Designing a minibinder against a TOBE domain

The binder covers a surface of a TOBE domain protein from Sulfurimonas made of beta strands, the loop between two of them and a short neighbouring helix. Hydrophobic side chains lie there among charged ones. All structures and binding effects here are computed, not measured, and may be mistaken.

The target sequence is MSHIIAQVQEIQSVQNLNILSFTCKDIALKMMSLDLNDTITKDSQVMLTCKPTAIAIGKNIQGELSYANQLHVTIVSLEVGQLLCALKLQFKEFVLESIITTDSQKRMQLQAGDEVTALIKSSDLSIKEVL

The starting 94-residue binder is GAEAFLKVVNKKYKKYAEKIVEAAENSVDSEEVIEDFFERFEEAAEENDGFEELDALFDAALETLKELAEDYPELGKNIAKAMDLVILIKMQAN

The binder meets the target with its fourth and fifth helices. Each design alters the working design, the best one so far.

We begin with the binder carrying Met83 to Glu and Ile87 to Phe, which is predicted to bind far less well than the start. No reliable bound structure emerges. Met83 originally lies against target Glu79, and Ile87 against target Leu84, Ala86 and Ile99, so charge repulsion, crowding or both could be responsible.

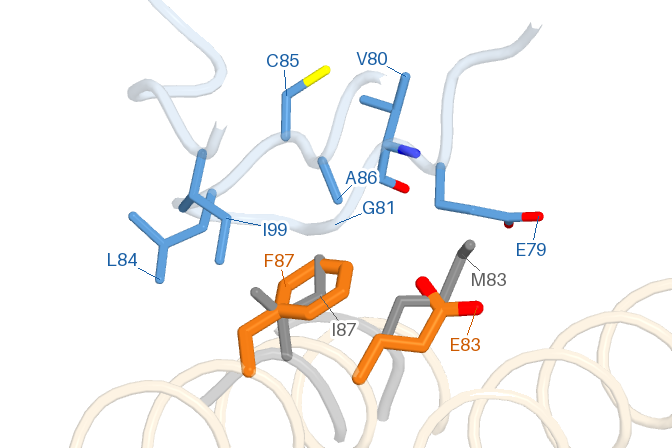
Met83 to Glu and Ile87 to Phe near target Glu79, Leu84, Ala86 and Ile99, with old side chains gray, new ones orange and target residues blue. In every panel, a dashed line is a polar contact in that particular model; the discussion ignores those that don't recur across predictions.

Given Asp59 to Lys and Glu63 to Phe, predicted binding drops. The placement of the binder becomes uncertain. Phe63 removes a negative charge near target Glu79, but Lys59 replaces the salt-bridge partner of target Lys88 with a like charge, which may cost more.

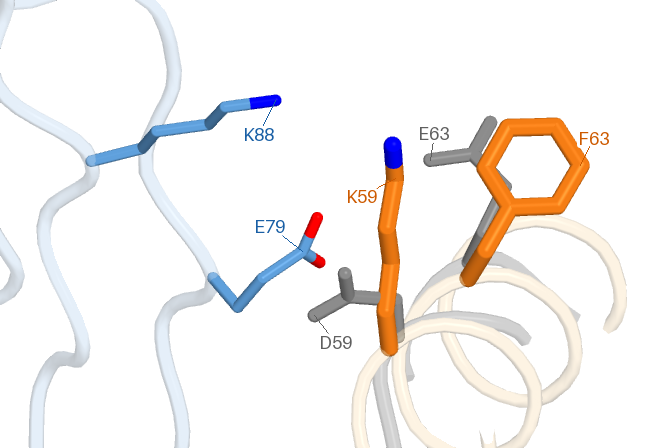
Asp59 to Lys and Glu63 to Phe, with target Glu79 and Lys88.

It would seem that Leu62 to Met leaves predicted affinity lower. Both side chains touch target Glu79, but binder Met83 loses its own contact there. Leucine may hold the neighbouring packing together better.

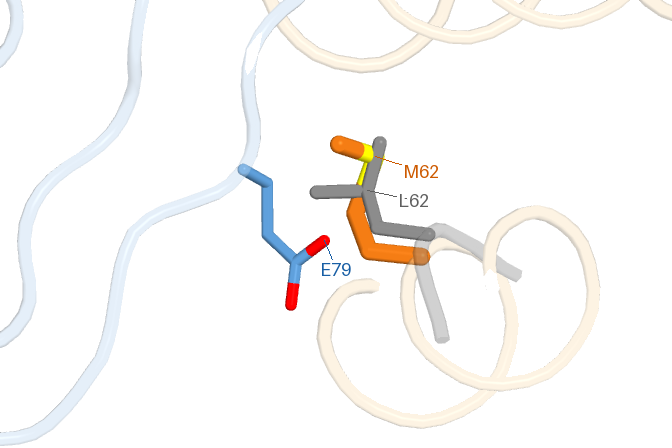
Leu62 to Met beside target Glu79.

Predicted affinity for the Ile87 to Val and Lys90 to Arg variant goes down sharply. The complex cannot be modelled with confidence. Valine offers less surface to target Leu84, Ala86 and Ile99, while arginine keeps the charge that pairs with target Glu97, though their effects cannot be separated.

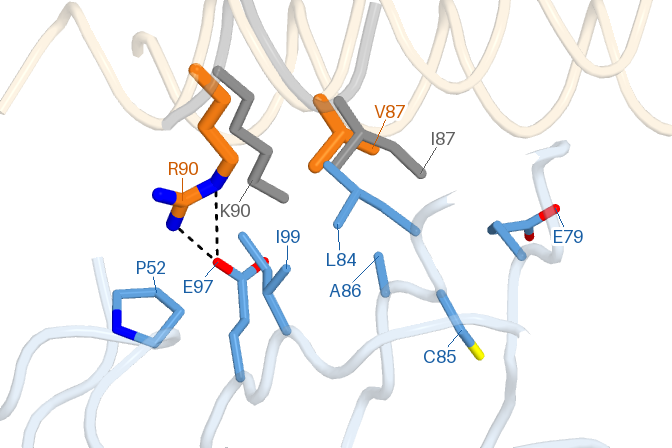
Ile87 to Val and Lys90 to Arg, with target Leu84, Ala86, Glu97 and Ile99.

The Lys81 to Asn variant's affinity is estimated to be close to that of the working design. Either residue only grazes target Gln82, so there is probably little to gain or lose.

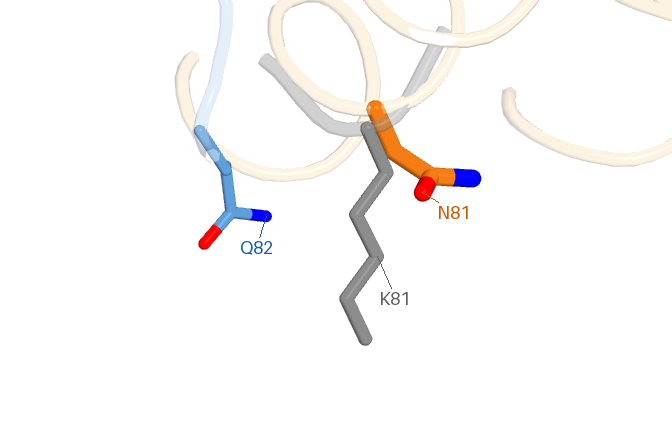
Lys81 to Asn near target Gln82.

Next comes the binder carrying Glu46 to Lys and Leu75 to Glu, which is expected to match the working design. These positions, in the third helix and a loop, make no lasting target contact before or after, which probably explains the tolerance.

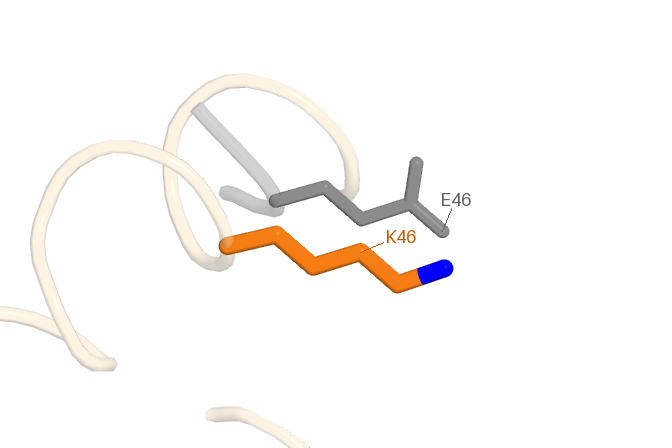
Glu46 to Lys, with no target residue near enough to draw.

Given Ala80 to Phe, modelled binding drops. Like alanine, phenylalanine rests on target Gly81 and Gln82, and a backbone hydrogen bond to Gln82 even appears. The contacts do not explain the loss, although a ring may be too bulky against this loop.

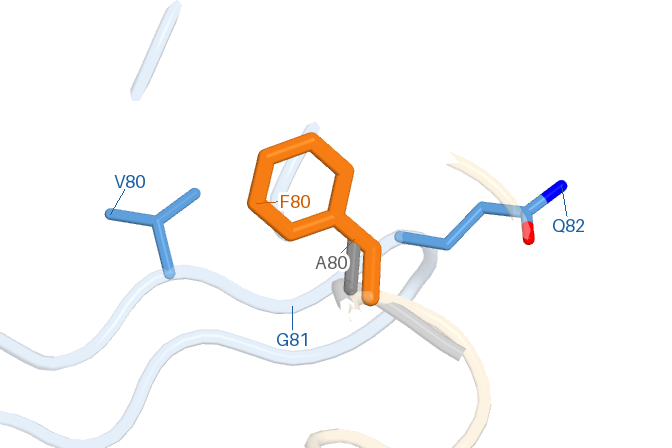
Ala80 to Phe beside target Val80, Gly81 and Gln82.

Ile87 to Met appears to leave predicted affinity higher. The side chain keeps target Leu84 and Ala86 and trades Ile99 for Cys85, while binder Lys66 gains a hydrogen bond to the backbone of target Leu78. Unbranched, flexible methionine may settle more closely along the strand. Met87 joins the working design.

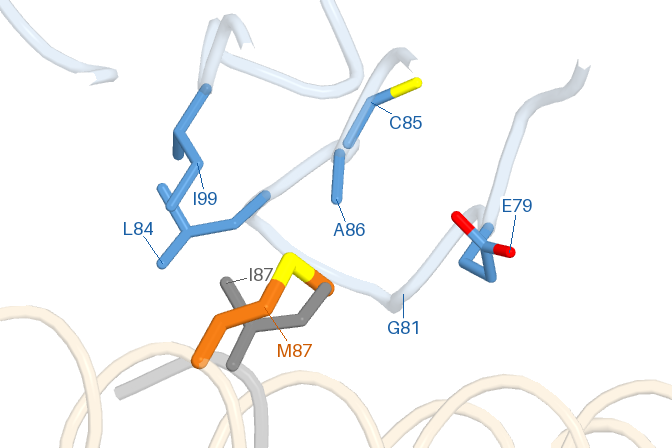
Ile87 to Met, with target Leu84, Cys85, Ala86 and Ile99.

Predicted affinity for the Ala4 to Val and Met87 to Lys variant falls steeply. No dependable docked arrangement is found. Ala4, in the first helix, has no steady target contact, so the likelier cause is a charge placed on the hydrophobic patch of target Leu84, Cys85 and Ala86.

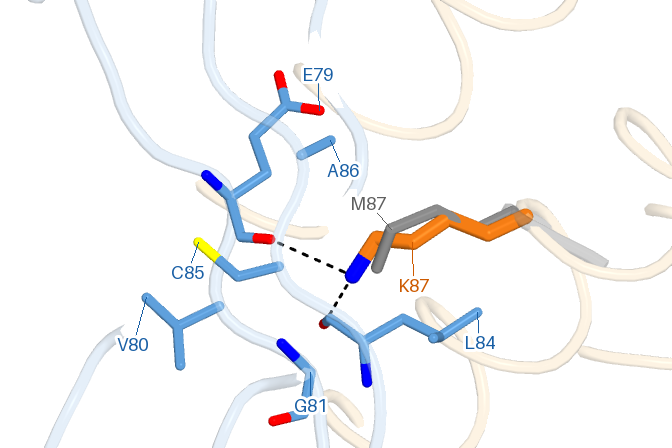
Met87 to Lys, with target Leu84, Cys85 and Ala86.

With Lys66 to Arg and Lys81 to Ser, affinity is estimated to be far higher than that of the working design. Position 66 gives up its hydrogen bond to target Leu78 but adds a salt bridge with target Glu79, which it already touches. Binder Lys77 and Ala80 pick up packing on target Gln82, and binder Met83 on target Val80. Ser81 still only skims Gln82, so arginine, whose broad charged tip suits a carboxylate, is the more plausible contributor. Both substitutions are kept.

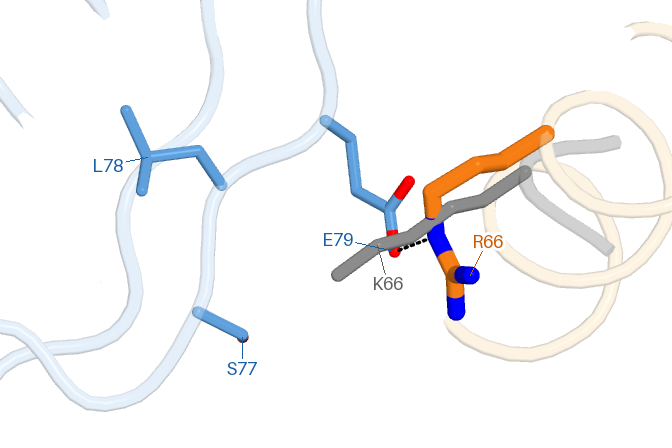
Lys66 to Arg, with target Ser77, Leu78 and Glu79.

The binder carrying Glu63 to Leu and Arg66 to Glu is predicted to fall far short of the working design. Position 63 remains marginal, but at 66 the salt bridge with target Glu79 becomes a meeting of like charges, a probable source of the loss. Binder Ala80 also loses the backbone hydrogen bond it makes to target Gln82 in the working design.

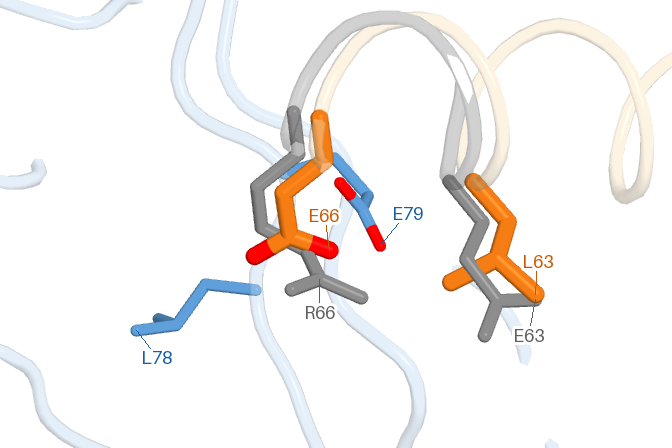
Glu63 to Leu and Arg66 to Glu near target Leu78 and Glu79.

Given Ile34 to Arg and Met87 to Leu, computed binding drops greatly. Leu87 holds target Leu84 and Ala86 but misses Cys85, and binder Leu62, Ala80 and Met83 each lose an interaction. Leucine may fit poorly, but Arg34, though away from the target in the third helix, could also disturb the binder's fold.

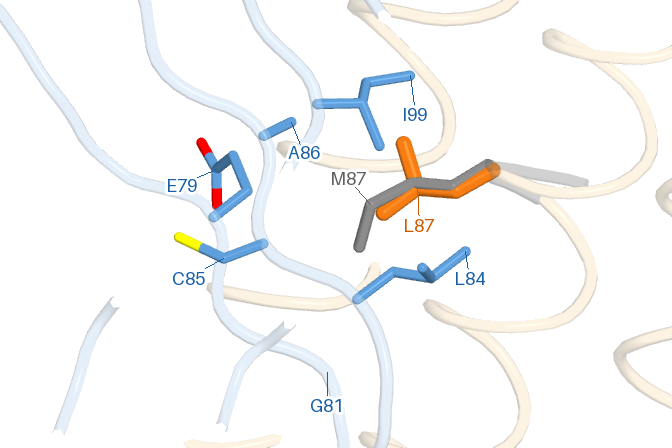
Met87 to Leu, with target Leu84, Cys85 and Ala86.

It would seem that Asp59 to Asn lowers predicted affinity. Asparagine touches target Lys88 and hydrogen bonds to target Glu97, but the salt bridge with Lys88 is gone, as is the backbone bond from binder Ala80 to target Gln82. The charge pair appears to be worth more than relief from repulsion by Glu97.

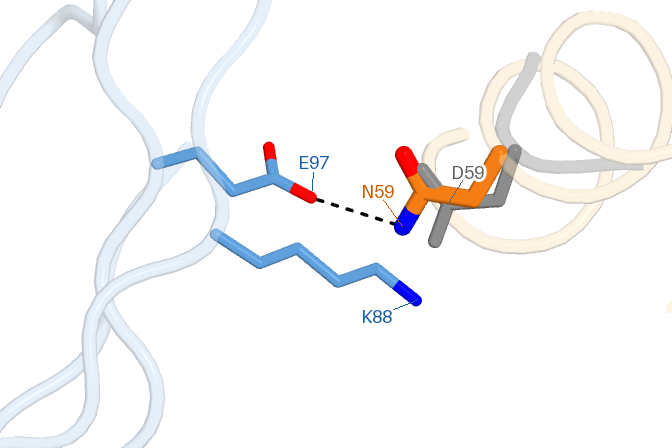
Asp59 to Asn, with target Lys88 and Glu97.

Predicted affinity for the Leu62 to Trp and Asp84 to Asn variant goes down a long way. The model offers no trustworthy complex. Asp84 normally hydrogen bonds to the backbone of target Gln82, Leu83 and Leu84, and a neutral amide would probably do this less well. Tryptophan may also crowd target Glu79.

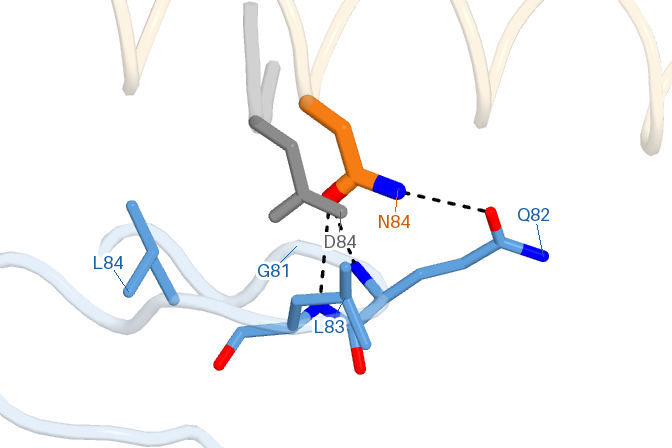
Asp84 to Asn at target Gly81, Gln82, Leu83 and Leu84.

With Leu62 to Glu and Met87 to Ile, affinity is estimated to be far below that of the working design. Ile87 keeps methionine's partners and adds target Ile99, but Glu62 sets a negative charge against target Glu79 and near Glu97. That charge may hurt, and the earlier comparison also favors methionine over isoleucine.

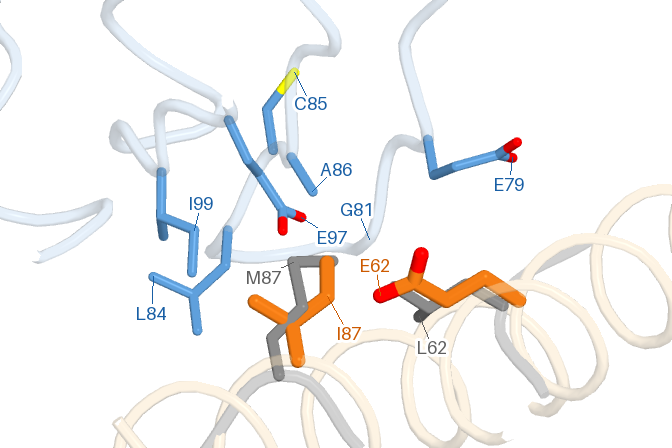
Leu62 to Glu and Met87 to Ile, with target Glu79, Leu84, Glu97 and Ile99.

The binder carrying Ala80 to Val and Lys90 to Arg is expected to underperform the working design. Arg90 preserves the salt bridge with target Glu97, but Val80 lacks the backbone bond to target Gln82, and binder Met83 leaves target Val80. A larger hydrophobic group may sit awkwardly at the loop, though arginine could share the blame.

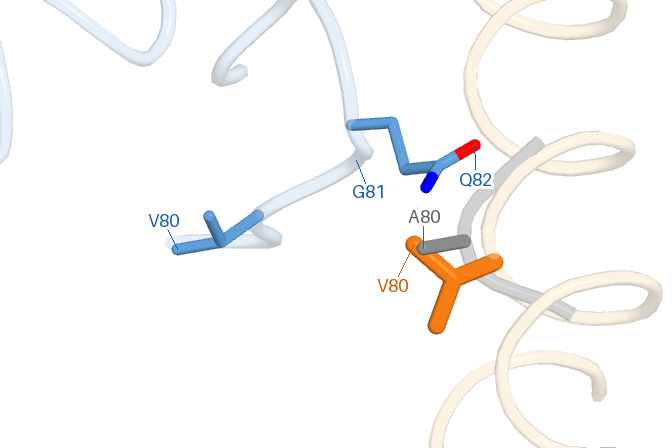
Ala80 to Val beside target Val80, Gly81 and Gln82.

Given Ala80 to Thr and Lys90 to Leu, predicted binding stays level. Threonine, similar in size to valine but polar, touches target Gly81 and hydrogen bonds to Gln82. Leu90 sheds both the salt bridge with target Glu97 and the like charge near target Lys88, and only brushes the surface. Gains and losses may cancel.

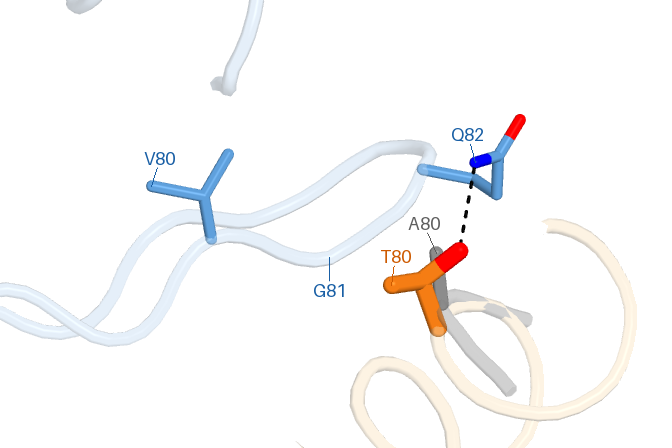
Ala80 to Thr beside target Val80, Gly81 and Gln82.

Glu63 to Lys and Lys90 to Tyr together appear to leave predicted affinity higher. Tyr90 exchanges the salt bridge with target Glu97 for a hydrogen bond, makes another to the backbone of target Met1, and packs against target Pro52 and Ile99. A ring tipped with a hydroxyl seems suited to this mixed surface. Lys63 hardly reaches target Glu79, though its charge may help. Both substitutions are kept.

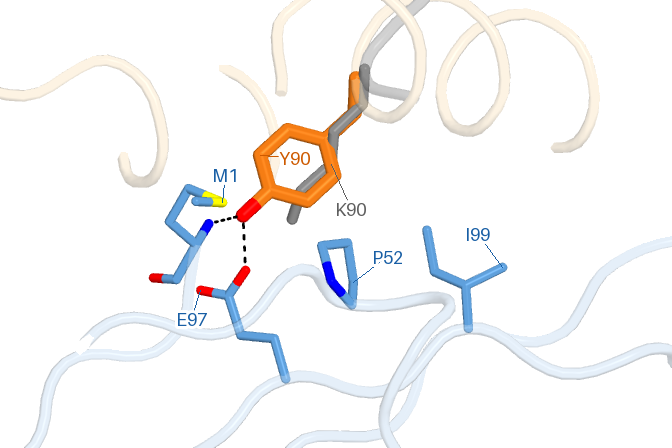
Lys90 to Tyr, with target Met1, Pro52, Glu97 and Ile99.

This is the best design overall, predicted to bind far better than the start through a confidently modelled interface. It carries Lys63, Arg66, Ser81, Met87 and Tyr90.

Its sequence is GAEAFLKVVNKKYKKYAEKIVEAAENSVDSEEVIEDFFERFEEAAEENDGFEELDALFDAALKTLRELAEDYPELGKNIASAMDLVMLIYMQAN

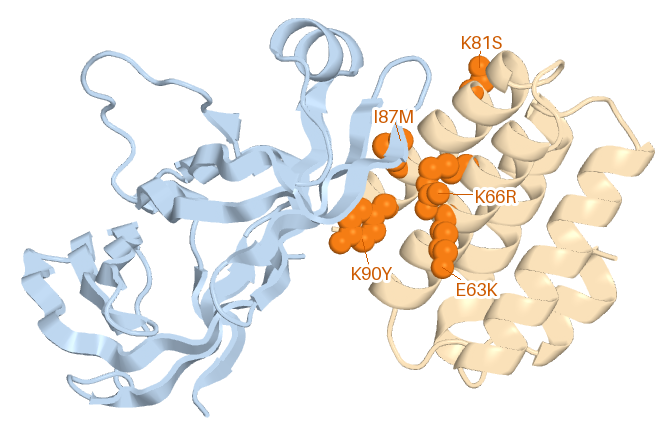
The final complex, with the target pale blue, the binder pale orange and side chains that differ from the start as orange spheres.

The predictions favor a hydrophobic centre on the binder's fifth helix: Met87 along target Leu84, Cys85 and Ala86, flanked by Met83 on target Glu79 and Val80 and by Met91 on target Thr53 and Ile99. Beyond it they favor Tyr90, which combines packing with hydrogen bonds. At the target's Gly81 to Leu84 loop, they favor Asp84 to bond with the backbone and a small residue, alanine or perhaps threonine, at binder position 80. On the fourth helix they favor Leu62 and opposite charges, with Arg66 facing target Glu79 and Asp59 facing target Lys88.

Designs fare worse in the predictions when they put acids at binder positions 62, 66 or 83, remove the charge of Asp59 or Asp84, place larger hydrophobic groups at 80 or replace Met87, although many of these changes are seen only in pairs. Binder positions 46, 75 and 81 appear tolerant.